The target is integration host factor subunit beta.

Target sequence: MTKSELIAALAARYPQLAARDTDYAVKTMLDAMTQALASGQRIEIRGFGSFSLSQRSPRIGRNPKSGEQVLVPGKQVPHFKAGKELRERVDLVGNDQGDDSSNGSSDPLQSVMDMHAMH

Starting binder sequence: HLSLRTKRATIRFIRAFRKADKKTALETMIDLTEGALMQFAEEEEIDEEEIEFDPEEFTEENLEGFYKFQDDLVARLEREIAEEEAAEQ

Every structure and outcome described here is computed, and none has been measured in an assay.

Trial 1 makes two changes to the binder's second helix, Thr28 to Leu and Gln39 to Leu. Thr28 hydrogen-bonds to the target's Arg13 and Tyr14 and touches Leu10, while Gln39 hydrogen-bonds to the target's Lys3 and Asp31. For this variant, the predicted affinity declines, and the starting design remains the current lead. The new Leu28 touches only the target's Tyr14, and Leu39 lies against its Lys3, Leu6 and Leu30. Leucine side chains cannot hydrogen-bond, which probably matters, though either change could be responsible.

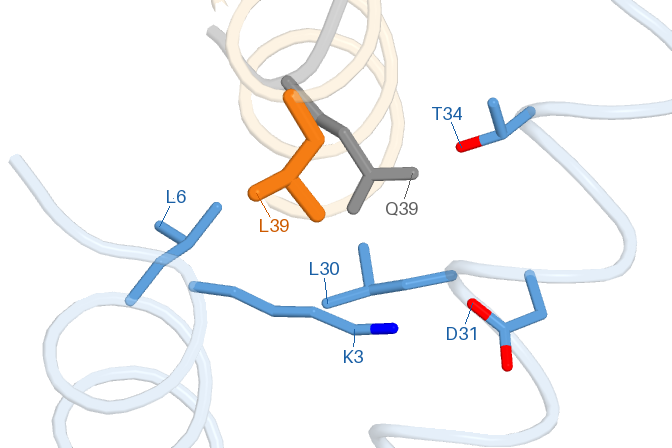
Gln39 to Leu near the target's Lys3, Leu6, Leu30, Asp31 and Thr34, with the old side chain gray, the new one orange and target residues blue. Throughout, dashed lines are the polar contacts of just the one model drawn; the text follows the consensus of the predictions, so the two can differ.

Trial 2 changes Ala36 to Val in the same helix. The alanine touches the target's Met33 and makes a backbone hydrogen bond to its Thr34. This variant is predicted to be a stronger binder and becomes the current lead. Valine reaches the target's Leu30 and Phe51 as well as Met33. Its two extra methyl groups probably fill hydrophobic space that alanine leaves empty.

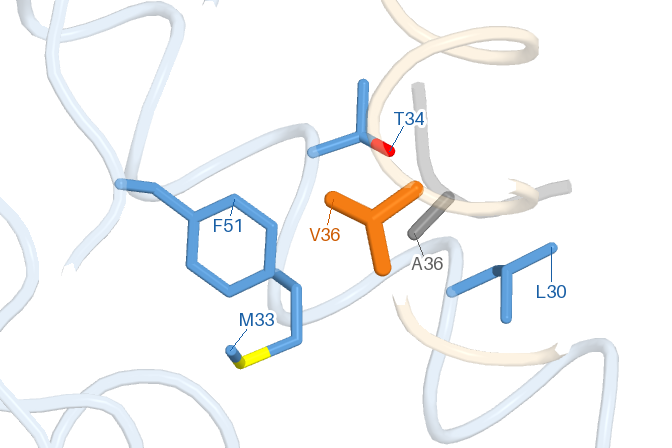
Ala36 to Val among the target's Leu30, Met33, Thr34 and Phe51.

Trial 3 combines Ala9 to Pro in the first helix with Leu73 to Asp in the third. Ala9 rests on the target's Asp21 and Tyr24, and Leu73 on its Leu109 and Val112. The pair is worth a look, because it impairs predicted binding, and it is dropped. Proline keeps alanine's contacts, but aspartate finds no stable partner. Either could be costly, since proline disrupts helical hydrogen bonding and a carboxylate suits a hydrophobic patch poorly.

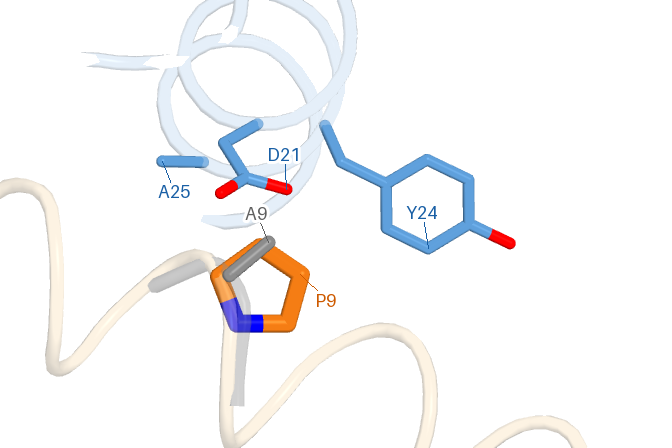
Ala9 to Pro beside the target's Asp21, Tyr24 and Ala25.

Trial 4 changes Gly65 to Ala in the third helix, where the glycine grazes the target's Arg46, Gly47 and Phe48. Once alanine is in the sequence, affinity is expected to be lower, so glycine stays. The new methyl group presses on the target's Gly47 and Phe48, and contacts elsewhere rearrange. The helix may pass too close to this target loop to leave room for a side chain.

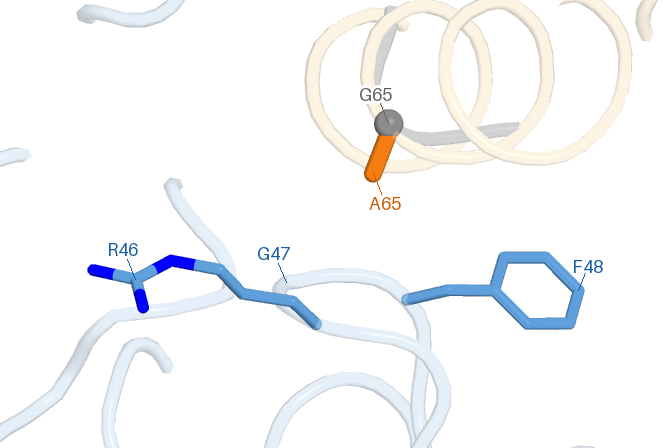
Gly65 to Ala by the target's Arg46, Gly47 and Phe48, with the old binder laid onto the new pose.

Trial 5 pairs Ala20 to Val, in the loop after the first helix, with Phe66 to Arg in the third helix. Ala20 touches the target's Tyr14, and Phe66 its Phe48. With these changes, the binder is expected to bind far less tightly, and neither is kept. Valine preserves the tyrosine contact, but arginine leaves the target's Phe48 for its Arg46, and the binder shifts position. Trading an aromatic contact for neighboring positive charges is the likelier cause, although it is not tested alone.

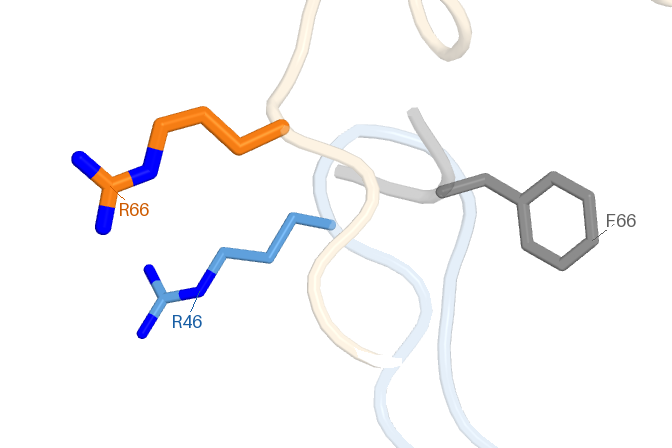
Phe66 to Arg near the target's Arg46, with the old binder laid onto the new pose.

Trial 6 changes Glu43 to Arg in the second helix and Leu73 to Phe in the third. Glu43 sits near the target's similarly charged Asp31, and Leu73 touches its Leu109 and Val112. For this variant, the computed affinity improves, and both changes join Val36 in the current lead. Arg43 only brushes the target's Thr34, while Phe73 settles against its Met113. Relief of charge repulsion, a good fit between ring and methionine, or both could explain the gain.

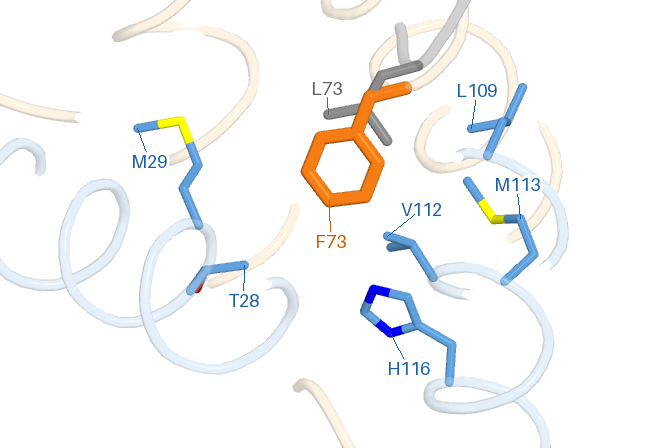
Leu73 to Phe with the target's Thr28, Met29, Leu109, Val112, Met113 and His116.

Trial 7 applies Gly65 to Ala to the current lead, whose glycine lightly touches the target from Ile45 to Phe48. This variant is a much weaker binder in the prediction and is set aside. Alanine again meets the target's Gly47 and Phe48, and the binder's Asn62 gains a hydrogen bond to the backbone of that Gly47. Losses in two backgrounds strengthen the inference that this spot is too tight for a methyl group.

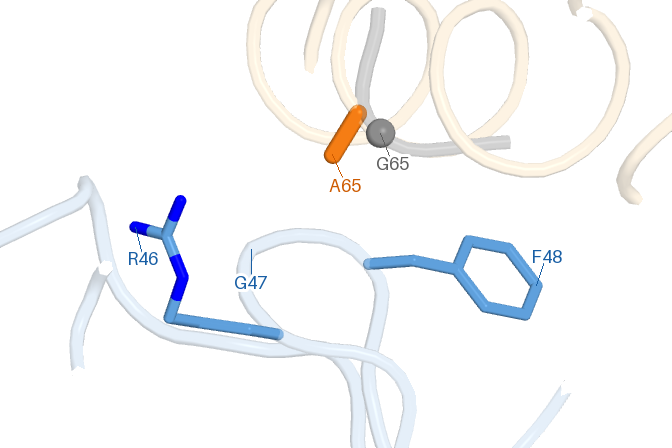
Gly65 to Ala beside the target's Arg46, Gly47 and Phe48.

Trial 8 changes the binder's Leu37 to Gln in the second helix. The leucine nestles against Phe51, Pro78, His79 and Phe80 on the target's strands. The change is instructive because it severely impairs modelled binding, so leucine is retained. Glutamine makes only a glancing contact with the target's Phe80. Its polar amide is presumably a poor substitute for hydrocarbon on this largely nonpolar surface.

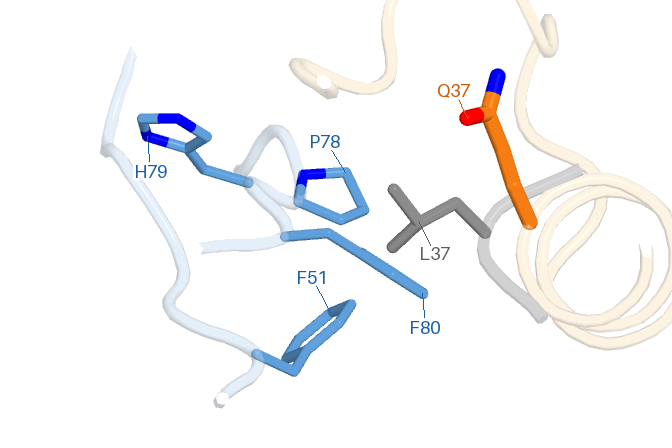
Leu37 to Gln facing the target's Phe51, Pro78, His79 and Phe80.

Trial 9 combines Ile14 to Val in the first helix with Arg43 to Gln in the second. Ile14 is in marginal contact with the target's Met29, as Arg43 is with its Thr34. Once both changes are in, predicted affinity is about the same, and the current lead stands. Valine has no lasting contact, and glutamine skims the target's Thr34 as arginine does. Unless the two effects cancel, position 43 does not need a positive charge.

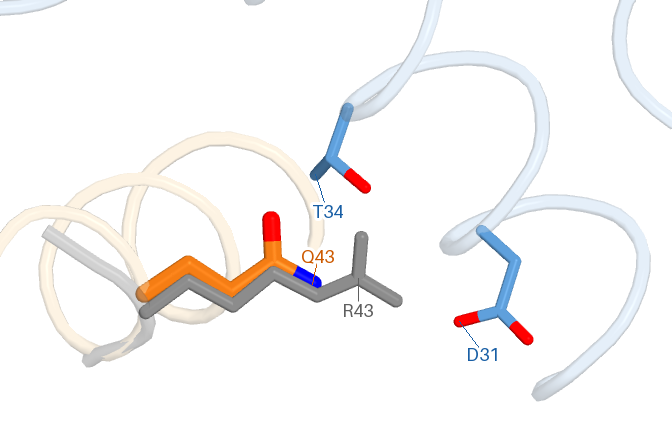
Arg43 to Gln near the target's Asp31 and Thr34.

Trial 10 changes Glu57 to Arg in the loop before the third helix, where the glutamate hydrogen-bonds to the backbone of the target's Ala82. With arginine, the binder is expected to bind about as tightly, and the change is not adopted. The new side chain just reaches the target's Ala82 and Glu85. The lost hydrogen bond seems dispensable, perhaps because water can replace it.

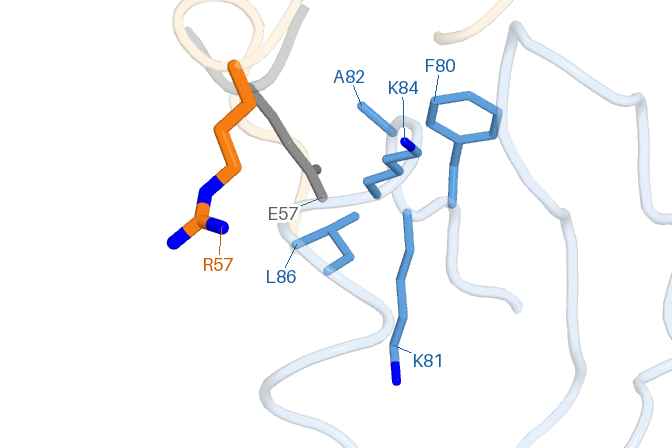
Glu57 to Arg near the target's Phe80, Lys81, Ala82, Lys84 and Leu86.

Trial 11 changes Glu27 to Gln in the second helix, at a position that scarcely meets the target's Arg13. For this variant, the predicted affinity holds steady, and the current lead keeps its glutamate. Glutamine makes the same faint contact. With no steady salt bridge to break, removing the charge apparently costs little.

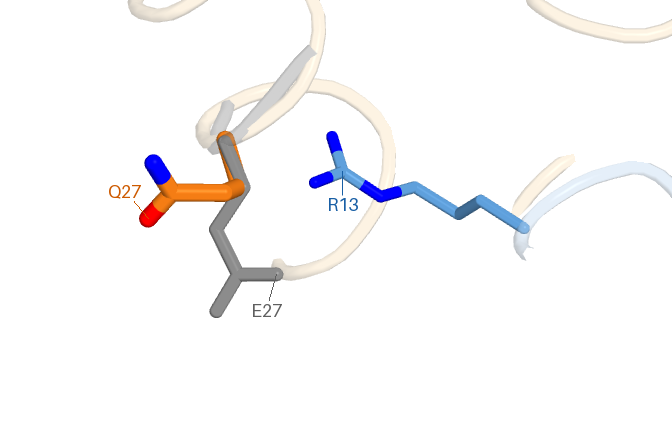
Glu27 to Gln beside the target's Arg13.

Trial 12 changes Phe13 to Tyr in the first helix and Gln39 to Tyr in the second. Phe13 sits among the target's Leu10, Tyr14, Leu17, Thr22, Ala25 and Met29, while Gln39 hydrogen-bonds to its Lys3, Asp31 and Thr34. This variant is predicted to be a far weaker binder and is discarded. Tyr13 keeps the pocket contacts and adds a hydrogen bond to the backbone of the target's Leu10. Tyr39 touches more of the target but loses glutamine's hydrogen bonds. That loss, or a hydroxyl crowding the pocket, may outweigh the added contacts.

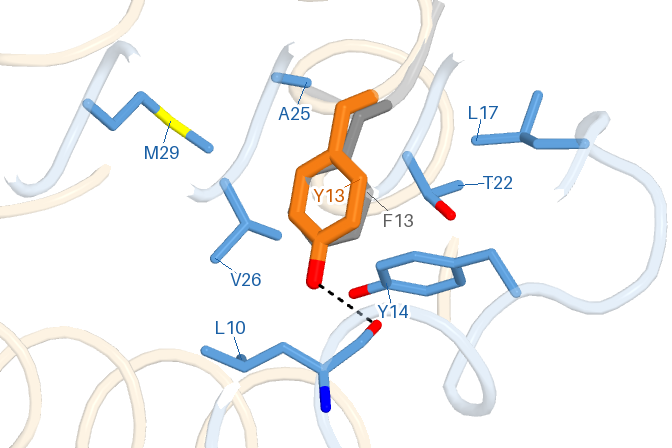
Phe13 to Tyr among the target's Leu10, Tyr14, Leu17, Thr22, Ala25, Val26 and Met29.

Trial 13 pairs Phe13 to Trp, in that same pocket, with Gly35 to Glu in the second helix. The glycine lies just within reach of the target's Leu6 and Leu30. The combination deserves attention because it sharply impairs predicted binding, and it goes no further. Tryptophan loses touch with the target's Leu10 and Met29, and glutamate pushes against its Lys3, Leu6 and Leu30. The binder's Gln39 also loses its bond to that lysine. Either new side chain may be too large.

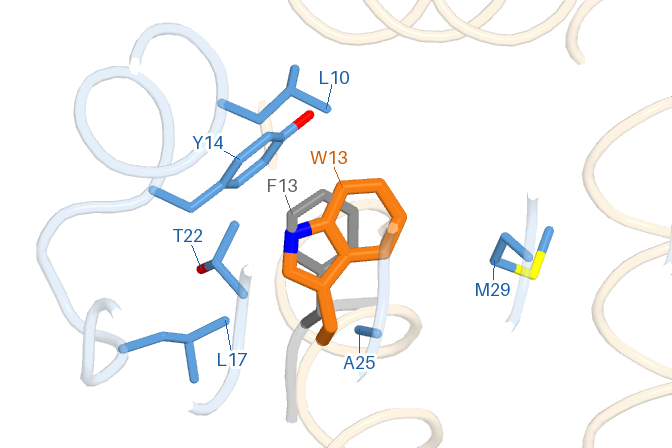
Phe13 to Trp with the target's Leu10, Tyr14, Leu17, Thr22, Ala25 and Met29.

Trial 14 changes only Gly35 to Leu, at the same light contact with the target's Leu6 and Leu30. Once leucine is in the sequence, affinity is expected to be much lower, so Gly35 stays. Leucine touches the target's Lys3, Leu6, Ile7 and Leu30, but elsewhere the binder loses contacts with target Leu10, Pro78 and Met113. Since both charged and hydrophobic replacements accompany large losses, bulk is the likely problem here.

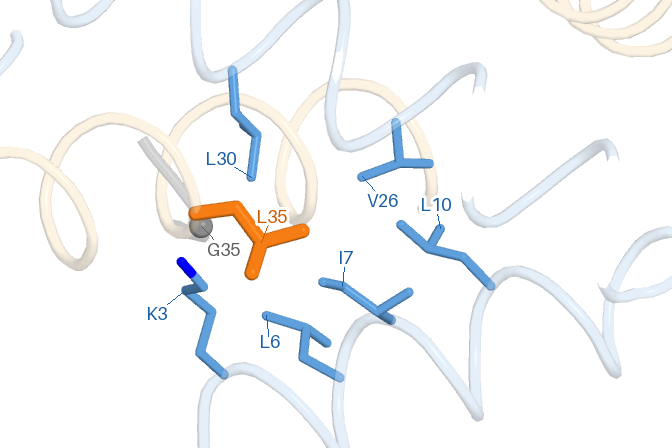
Gly35 to Leu by the target's Lys3, Leu6, Ile7, Leu10, Val26 and Leu30.

Trial 15 makes two changes in the third helix, Asn62 to Tyr and Asp72 to Lys. Asn62 hydrogen-bonds to the target's backbone at Phe48 and Gly83, and Asp72 touches its Leu109. With this pair, the binder is expected to bind about as tightly, and the current lead is unchanged. Tyrosine lies against the target's Phe48, Ala82 and Gly83, while lysine grazes its Met113. Ring packing may compensate for the lost hydrogen bonds, although the two changes could also offset each other.

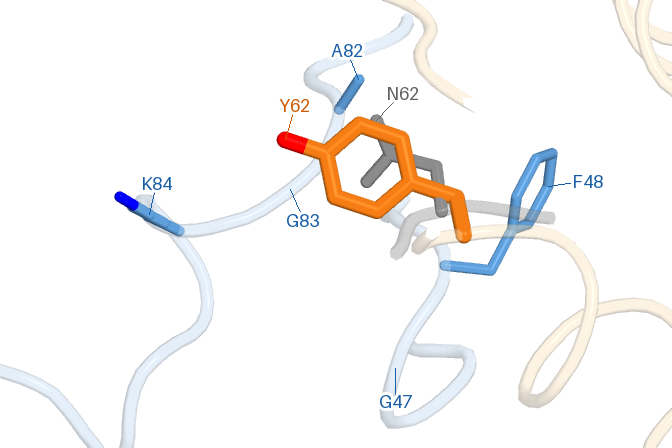
Asn62 to Tyr near the target's Gly47, Phe48, Ala82, Gly83 and Lys84.

Trial 16 changes Phe40 to Leu in the second helix, where the ring spans the target's Thr34, Leu37, Ala38, Leu53 and Pro78. For this variant, the predicted affinity declines steeply, and phenylalanine is kept. Leucine no longer reaches the target's Ala38 or Leu53. It is hydrophobic, but probably too small to fill this site.

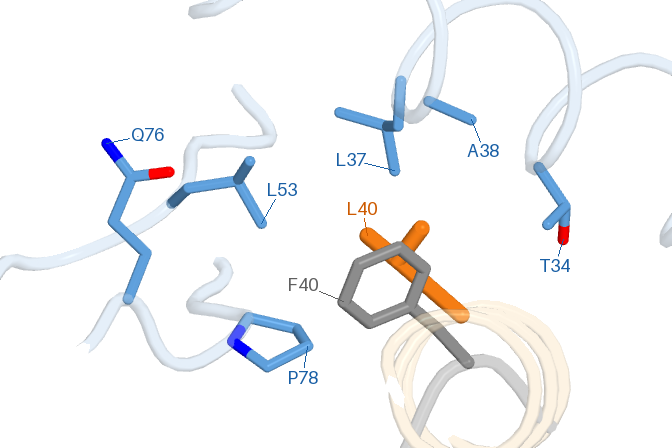
Phe40 to Leu among the target's Thr34, Leu37, Ala38, Leu53, Gln76 and Pro78.

The best design overall comes from trial 6 and carries Ala36 to Val, Glu43 to Arg and Leu73 to Phe. Its interface is modelled with confidence, and it is predicted to bind far better than the starting design.

Final binder sequence: HLSLRTKRATIRFIRAFRKADKKTALETMIDLTEGVLMQFAEREEIDEEEIEFDPEEFTEENLEGFYKFQDDFVARLEREIAEEEAAEQ

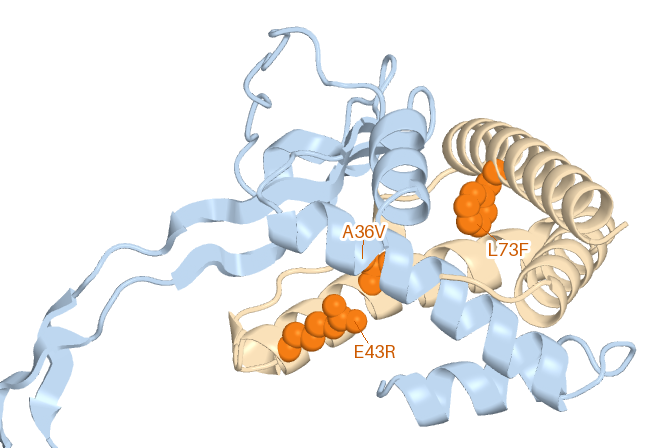
The final complex, with the target pale blue, the binder pale orange and side chains that differ from the start as orange spheres.

Against this target, the predictions favor a closely fitted hydrophobic face on the binder's second helix. The clearest evidence is for Val36 against the target's Leu30, Met33 and Phe51, Leu37 against its strands, and the large ring of Phe40 reaching its Ala38 and Leu53. They also favor glycine at binder positions 35 and 65, where there seems to be little room.

Paired changes give more tentative support to the binder's Phe13, Phe66 and Phe73 at nonpolar sites, to hydrogen-bonding side chains at 28 and 39, and to an uncharged or positive residue at 43. Binder positions 27, 57 and 62 appear tolerant of the replacements tried. The predictions argue against polar groups on the hydrophobic face, a smaller side chain at 40 and bulk at the two glycines, and less firmly against proline within the first helix or a positive charge beside the target's Arg46.